# Nineteen trials on a two-helix binder for an outer membrane efflux protein

The target is an outer membrane efflux protein from Flavobacteriaceae; the sequence shown may be one domain of it.

Target sequence: MPTLSGYLNGGYLGFSNEFSFLDSDQNWSGFSSFGISLNLPIFSSGMRSAATQRARINLEKAKDALTETEQQLKLQIASAKSDYQFAIEDYENKKQNLNLAERIEKKNQIKFSEGIASSFELRQAQTQLYTAQQEFLQSMLDVINKKATLETVLNTINN

Starting binder sequence: SDEEMKEALEELKENREEQKEYLEEELEEVDDDDDDEAEFIEEQIAMVEANIDKAEYLLELLQ

This is the structural model for those sequences.
Amino acid sequence: MPTLSGYLNGGYLGFSNEFSFLDSDQNWSGFSSFGISLNLPIFSSGMRSAATQRARINLEKAKDALTETEQQLKLQIASAKSDYQFAIEDYENKKQNLNLAERIEKKNQIKFSEGIASSFELRQAQTQLYTAQQEFLQSMLDVINKKATLETVLNTINN
Amino acid sequence: SDEEMKEALEELKENREEQKEYLEEELEEVDDDDDDEAEFIEEQIAMVEANIDKAEYLLELLQ
Repeated sequence: MPTLSGYLNGGYLGFSNEFSFLDSDQNWSGFSSFGISLNLPIFSSGMRSAATQRARINLEKAKDALTETEQQLKLQIASAKSDYQFAIEDYENKKQNLNLAERIEKKNQIKFSEGIASSFELRQAQTQLYTAQQEFLQSMLDVINKKATLETVLNTINN
Repeated sequence: SDEEMKEALEELKENREEQKEYLEEELEEVDDDDDDEAEFIEEQIAMVEANIDKAEYLLELLQ
């Protein structure tokens, strides 16, 4: 055990005499790097064998955790994209509702000026217009918020 | 697009400020003893002001 760590300083750092063929990484992407843990467990040492086995188990746990995190990020991205697309559709719907409410209010203004509509009918159309405006503004805020959420999720991945 | 949203917000804000001025003039013309009409117009002004305030907030977000 001590020998191993000098290397770590050796060993750990230095031992690499045969080193370049060892480590460790999933970057065995390139061998990554490779340690391969070089797969020669030399059975001459039970203590070493046990330490090697623990290192392998820990590596598998780390790989499993990374995969789980990656799938969680994929779900977050898909959810954020879906929320953003829904917000855009709702915004377009509210824009159409607002255009309709504007036309209705204009028609009621004309009818009121000609004496055909009552002031009650005009005020009812105006109240509906103010409500449609509020819903349109809220739908726009929703688009901005969902876009910001999506950008945050995408930046987390890129960084 | 953000530019389309800014244009829509600026148009809506300007139009609602004109409506607010119109309603304020209507409120000044209400008989002093007609509290129900004054309260109704004041409620309409509050709705228009809320829309103006939200449009301004959204314009700041898009900066």

No laboratory binding data inform this thread: the structures and the outcomes alike are computed, so read every effect below as a prediction.

## 1. N to E at position 15

Should N become E at position 15 of the binder's first helix, recognition of the target is predicted to continue essentially unaltered. N15 had no steady contact with the target in the starting design, which served as the first template. The new E15 sits near the target's E102, and two negative charges repel. Because E15 makes no favorable contact either, that repulsion is probably too weak at this edge to matter much. The template stayed as it was.

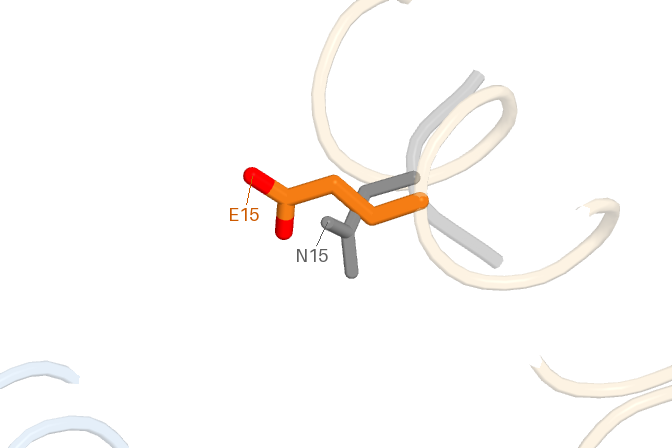
Close-up of N15E, with the old side chain in gray and the new one in orange; no target residue is close enough to be drawn. The close-ups each come from a single predicted structure, whose polar contacts are dashed; only those that persist from model to model count as bonds in the text.

## 2. N to K at position 51

When N is replaced by K at position 51, in the binder's second helix, predicted contact with the target should weaken severely. N51 hydrogen-bonded to the backbone of the target's Y130 and to Q133, and it also lay against Q133, Q134 and L137. With K51 the model no longer settled on a reliable placement, so no replacement contacts can be read. A likely reason is that the longer, charged K does not fit where the compact, neutral N did. The template was kept.

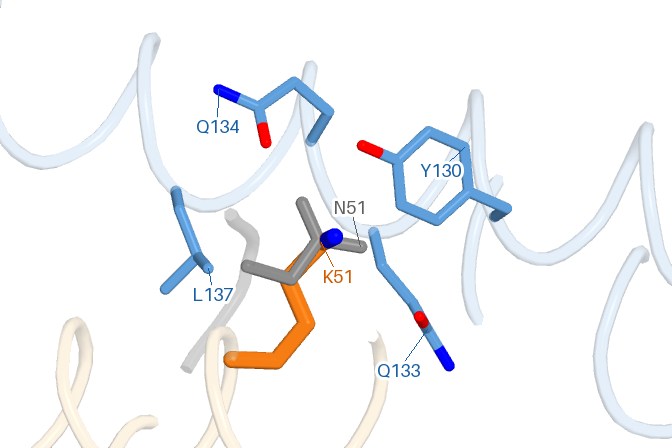
Close-up of N51K, with the target's Y130, Q133, Q134 and L137.

## 3. Q to E at position 19, K to S at position 54, L to F at position 58

With these three changes together, the binder is expected to bind far less tightly. In the template, Q19 on helix 1 hydrogen-bonded to the target's Y130. On helix 2, K54 touched L137 and both touched and hydrogen-bonded to Q138, while L58 lay against L137, M140 and L141. The variant gave no dependable placement, so its contacts can't be compared. The bulky, flat ring of F58 may suit the L58 site poorly, and S54 is too short to replace K54's reach, but this trial can't separate the three. The template did not change.

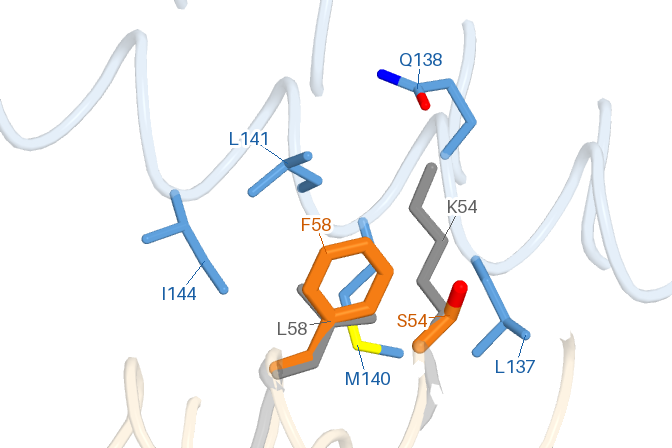
Close-up of L58F and K54S, laid onto the earlier design's pose, with the target's L137, Q138, M140, L141 and I144.

## 4. Q to E at position 19

Should Q19 alone become E, recognition of the target is predicted to stay about the same. Q19 hydrogen-bonded to the target's Y130; E19 keeps that bond and also rests against the Y130 ring. The two side chains are nearly the same size and both can hydrogen-bond, which probably explains the tolerance. It also suggests that Q19E was not enough by itself to cause the collapse in the previous trial. The template still carried Q19.

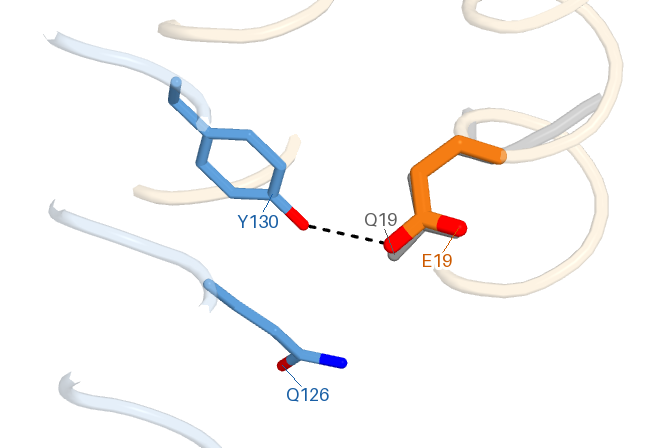
Close-up of Q19E, with the target's Q126 and Y130.

## 5. L to M at position 62

When L is swapped for M at position 62, near the end of helix 2, predicted contact with the target should persist unchanged. L62 lay against the target's I144, and M62 does the same. Both side chains are greasy and similar in size, so the swap plausibly costs nothing and gains nothing. The template kept L62.

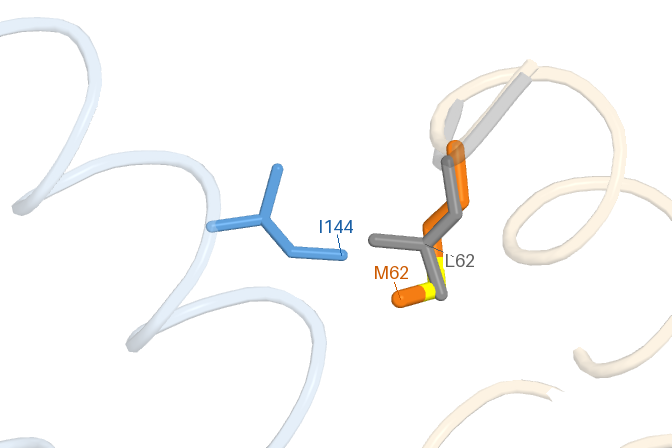
Close-up of L62M, with the target's I144.

## 6. A to I at position 55

With A to I at position 55, the binder is expected to bind less tightly. A55 on helix 2 only grazed the target's L137, whereas I55 makes fuller contact with it. That looks like a gain, but the binder's L12, on the other helix, lost its contacts with Q133 and L137. The likely reading is that the larger I takes up room and pushes other contacts aside. The template kept A55.

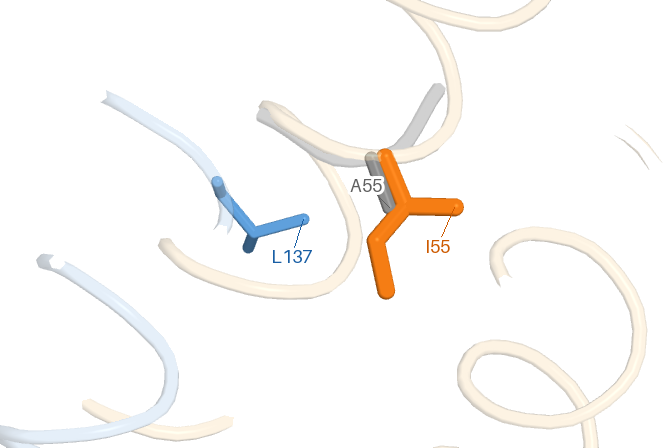
Close-up of A55I, with the target's L137.

## 7. A to I at position 55, Y to F at position 57, L to H at position 58

Should all three changes be made, recognition of the target is predicted to deteriorate badly. In the template, A55 brushed the target's L137, Y57 brushed L141, and L58 lay against L137, M140 and L141. No trustworthy placement emerged for the variant. Polar H58 in a greasy site is a plausible contributor, and A55I was already unfavorable alone, but the separate shares are unknown. The template was unchanged.

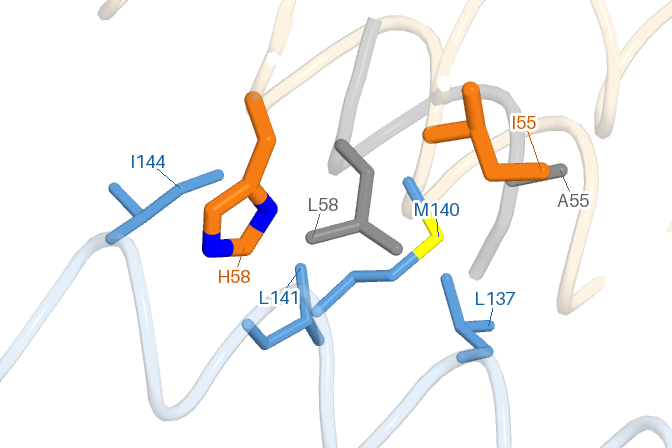
Close-up of L58H and A55I, with the target's L137, M140, L141 and I144.

## 8. M to R at position 5, E to Y at position 37, L to E at position 62

When these three changes are applied, predicted contact with the target should weaken drastically. M5 on helix 1 lay against the target's Y91, M140 and V143; E37 on helix 2 formed a salt bridge with R123; L62 touched I144. The model found no reliable arrangement for the variant. The set puts charge at two greasy contacts and removes the negative partner of R123, any of which could hurt, though the trial doesn't say which did. The template stood.

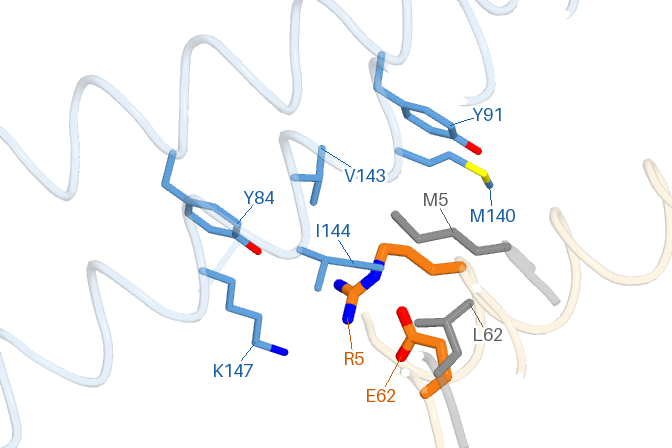
Close-up of M5R and L62E, with the target's Y84, Y91, M140, V143, I144 and K147.

## 9. F to H at position 40, Q to M at position 44, L to M at position 58

With this trio, all on helix 2, the binder is expected to bind much less tightly. The puzzle is that most contacts survive. H40 still meets the target's R123, as F40 did; M44 keeps Q44's contact with Y130 and adds R123; M58 still touches L137, M140 and L141. The binder's L23 even gains Y130, while L12 loses Q133. These contacts don't explain so large a predicted drop, and the trial doesn't show which change was responsible. The template was retained.

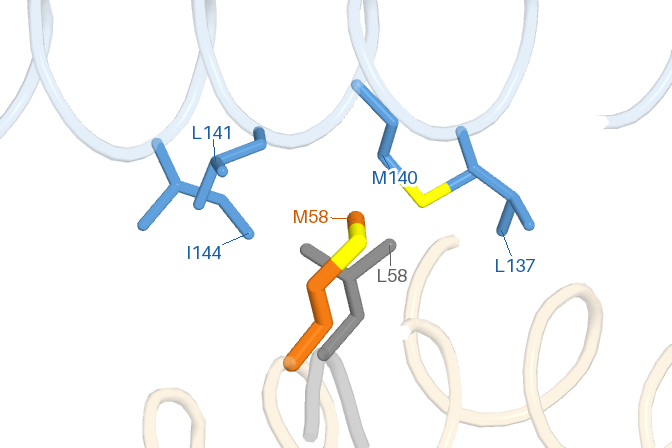
Close-up of L58M, with the target's L137, M140, L141 and I144.

## 10. V to K at position 48

Should V become K at position 48, recognition of the target is predicted to deteriorate sharply. V48 on helix 2 lay against the target's Y130; K48 only grazes L129 and Q133. Elsewhere, the binder's L12 lost Q133 and L137, and Q19 lost its hydrogen bond to Y130. A new salt bridge from the binder's R16 to the target's E102, and a hydrogen bond from N51 to Q134, did not make up for this. A long charged side chain is probably a poor replacement for a small greasy one here. The template kept V48.

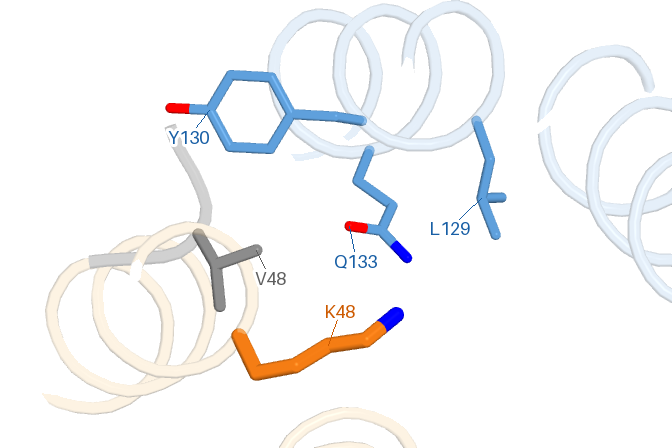
Close-up of V48K, with the target's L129, Y130 and Q133.

## 11. L to K at position 58

When K replaces L at position 58, predicted contact with the target should weaken severely. L58 touched the target's L137, M140 and L141, all greasy residues. With K58 the placement became unreliable, and no new contacts can be read. The simplest inference is that a positive charge is costly among such neighbors. This is a single change, so the predicted loss belongs to position 58 alone. The template kept L58.

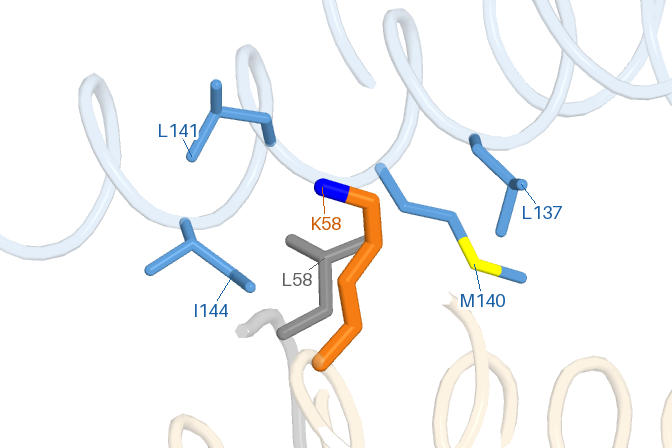
Close-up of L58K, with the target's L137, M140, L141 and I144.

## 12. L to P at position 62

With L to P at position 62, the binder is expected to bind less tightly. L62 rested against the target's I144, and P62 has no steady contact with the target. P is smaller than L and tends to disturb helices, so lost reach, a disturbed helix end, or both could be behind it. M at this position had kept the I144 contact and cost nothing. The template still had L62.

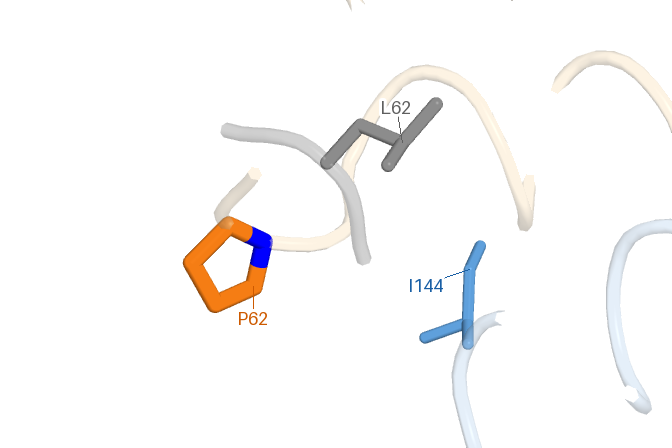
Close-up of L62P, with the target's I144.

## 13. L to N at position 61

Should L become N at position 61, recognition of the target is predicted to deteriorate greatly. L61 on helix 2 made only glancing contact with the target's L141 and I144, and N61 makes no steady contact. Swapping a greasy side chain for a polar one beside greasy residues is unfavorable, but the direct contact lost is small for so large an effect, so part of it remains unexplained. The template was unaltered.

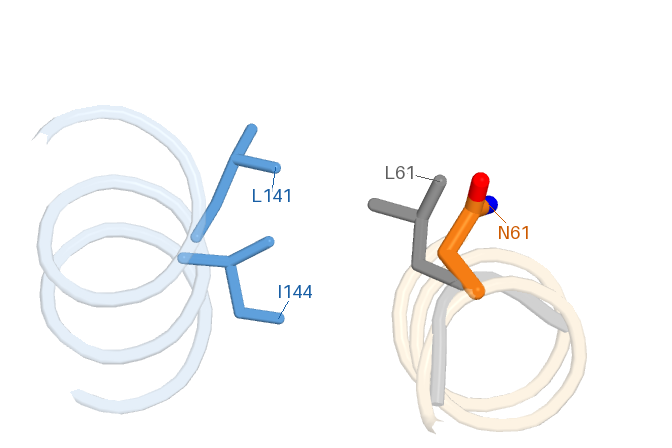
Close-up of L61N, with the target's L141 and I144.

## 14. E to D at position 26, K to L at position 54, L to Y at position 61

When these three are combined, predicted contact with the target should weaken. E26 on helix 1 had grazed the target's R123, and the shorter D26 doesn't reach it steadily. L54 keeps K54's contact with L137 but loses Q138. Y61 gains firmer contact with I144. Around them, the binder's R16 gained a hydrogen bond to Q133, N51 lost its bond to the Y130 backbone, and L58 lost L137. The losses may outweigh the gains, but no single change can be blamed. The template kept E26, K54 and L61.

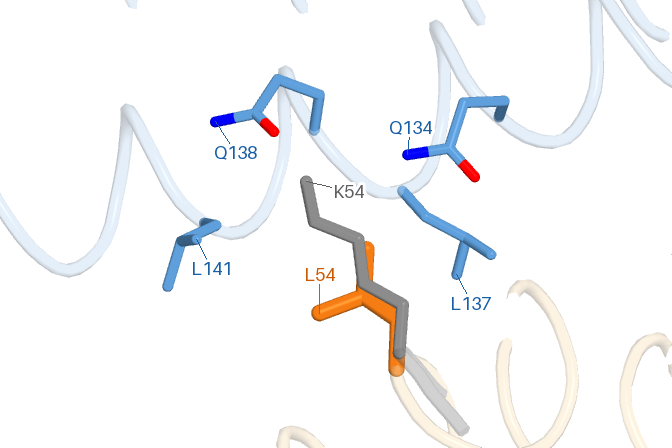
Close-up of K54L, with the target's Q134, L137, Q138 and L141.

## 15. L to V at position 58

With L to V at position 58, the binder is expected to bind far less tightly. V is still greasy, so this tests size rather than polarity. L58 lay firmly against the target's L137, M140 and L141; V58 only skims those three and I144. The shorter side chain probably leaves the site underfilled. The template kept L58.

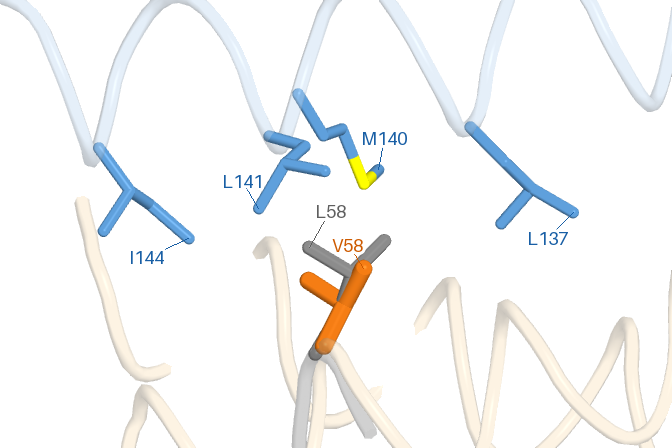
Close-up of L58V, with the target's L137, M140, L141 and I144.

## 16. K to M at position 54

Should K become M at position 54, recognition of the target is predicted to improve. K54 touched the target's L137 and Q138 and hydrogen-bonded to Q138. M54 gives up Q138, keeps L137 and adds L141, while the binder's Q44 gains a hydrogen bond to Y130. A flexible, uncharged side chain probably suits the greasy pair L137 and L141 better than a charged one. This change was carried forward, so the template now had M54.

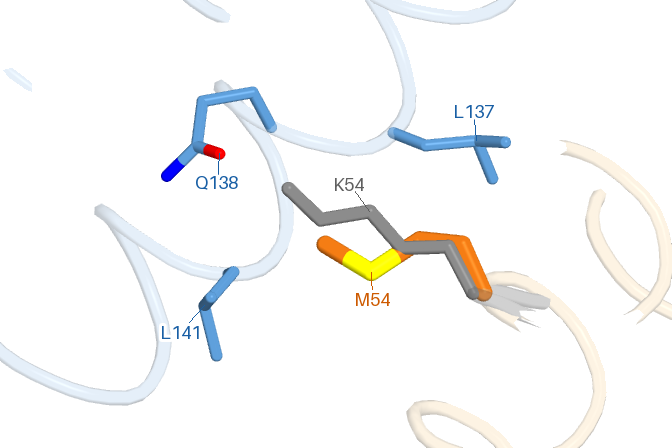
Close-up of K54M, with the target's L137, Q138 and L141.

## 17. E to G at position 18

When E is replaced by G at position 18, on helix 1, predicted contact with the target should persist unchanged. Neither E18 nor G18 has a steady target contact. Elsewhere, the binder's E4 gained a salt bridge with the target's K95, and Q44 lost its hydrogen bond to Y130. G usually loosens helices, but no net cost shows here, probably because the position faces away from the contacts that matter. The template kept E18 along with M54.

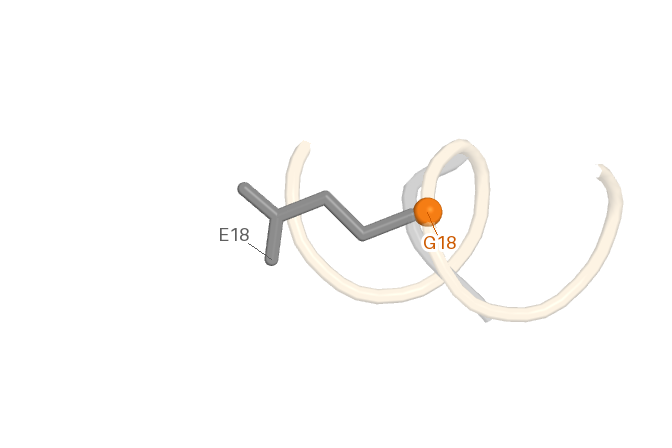
Close-up of E18G; no target residue is close enough to be drawn.

## 18. L to M at position 9, R to N at position 16, F to M at position 40

With these three changes, the binder is expected to bind more tightly. M9 keeps L9's contact with the target's M140. N16 hydrogen-bonds to Q133, which R16 had merely touched. M40 keeps F40's contact with R123 and adds F120. The binder's A8 also gained M140, and Q19 and L23 each gained contact with Y130, while Q44 lost its hydrogen bond to Y130 and L58 lost M140. Flexible M and compact, polar N plausibly suit these spots, but the predicted gain belongs to the set. All three joined M54 in the template.

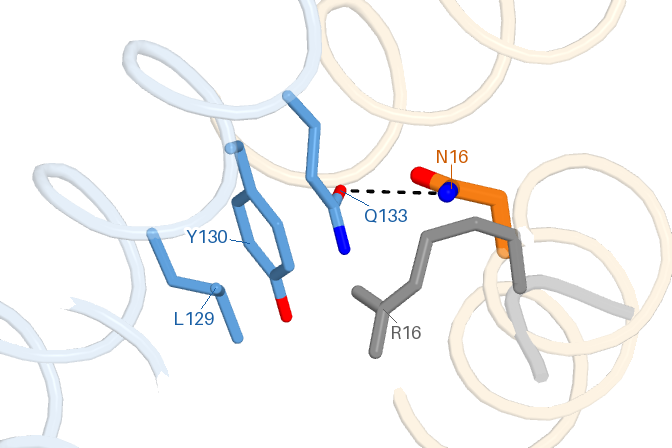
Close-up of R16N, with the target's L129, Y130 and Q133.

## 19. L to A at position 23

Should L become A at position 23, recognition of the target is predicted to continue about as before. L23 on helix 1 touched the target's Y130; A23 is too short to do so steadily, and the binder's N51 lost its hydrogen bond to Q133. Since the outcome barely moved, the L23 contact was probably a minor one. The template kept L23.

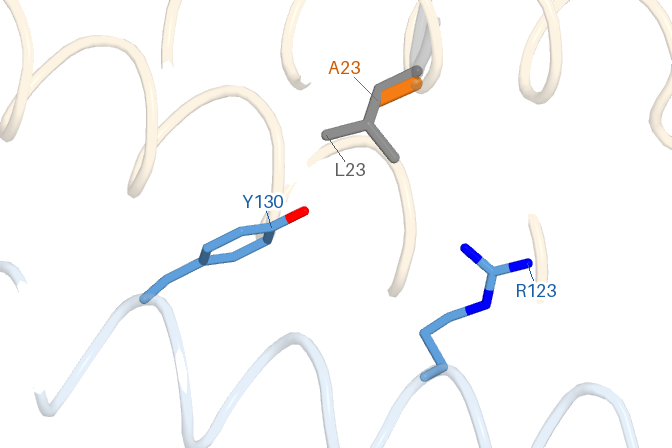
Close-up of L23A, with the target's R123 and Y130.

## The final design

The overall best is the template from trial 18. It differs from the starting design by L9M, R16N, F40M and K54M, and is predicted to bind better than that design.

Final binder sequence: SDEEMKEAMEELKENNEEQKEYLEEELEEVDDDDDDEAEMIEEQIAMVEANIDMAEYLLELLQ

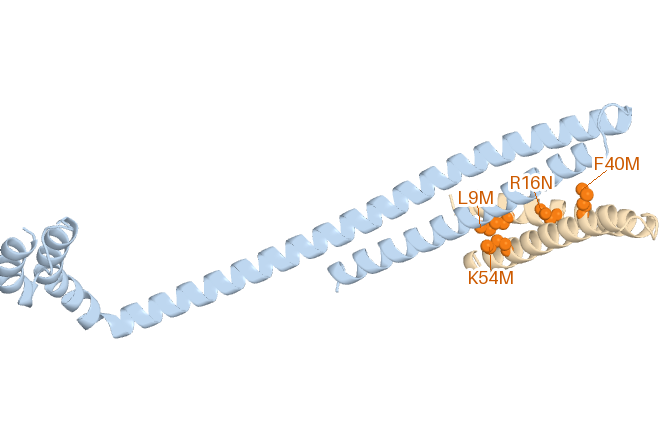
The whole final complex, with the target in pale blue, the binder in pale orange, and the side chains that differ from the start as orange spheres.

## What this target wants from a binder

The predictions favor a second helix that carries a greasy stripe along the target's L137, L141 and I144. Position 58 is the strictest: L is preferred, and both K and V were predicted to be far worse as single changes. F, H and M there appeared only in poor combinations, so their own effects are unsettled. Position 54 favors M over K; L and S were tried only alongside other changes. Position 61 should stay greasy rather than become N, and position 62 accepts L or M but not P. Position 55 is better small, since I was predicted to cost binding.

Around the target's Y130 and Q133, keep N at 51 and a small greasy V at 48; K was strongly disfavored at both. Position 19 works with Q or E, each able to hydrogen-bond to Y130. N at 16 and M at 9 and 40 came in as a favorable set, so treat them as a package rather than three proven gains.

Near the target's R123, acids at 26 and 37 form salt bridges in the final model. Keeping them is sensible, although changes there were tested only in combination. The same caution applies to greasy M5 against Y91, M140 and V143.

Positions 15, 18 and 23 look forgiving in the single changes tried, so they are reasonable places to adjust other properties. Above all, the predictions advise against putting K into the middle of the second helix's contact face, and against assuming that a larger side chain, or one more contact, means a better binder.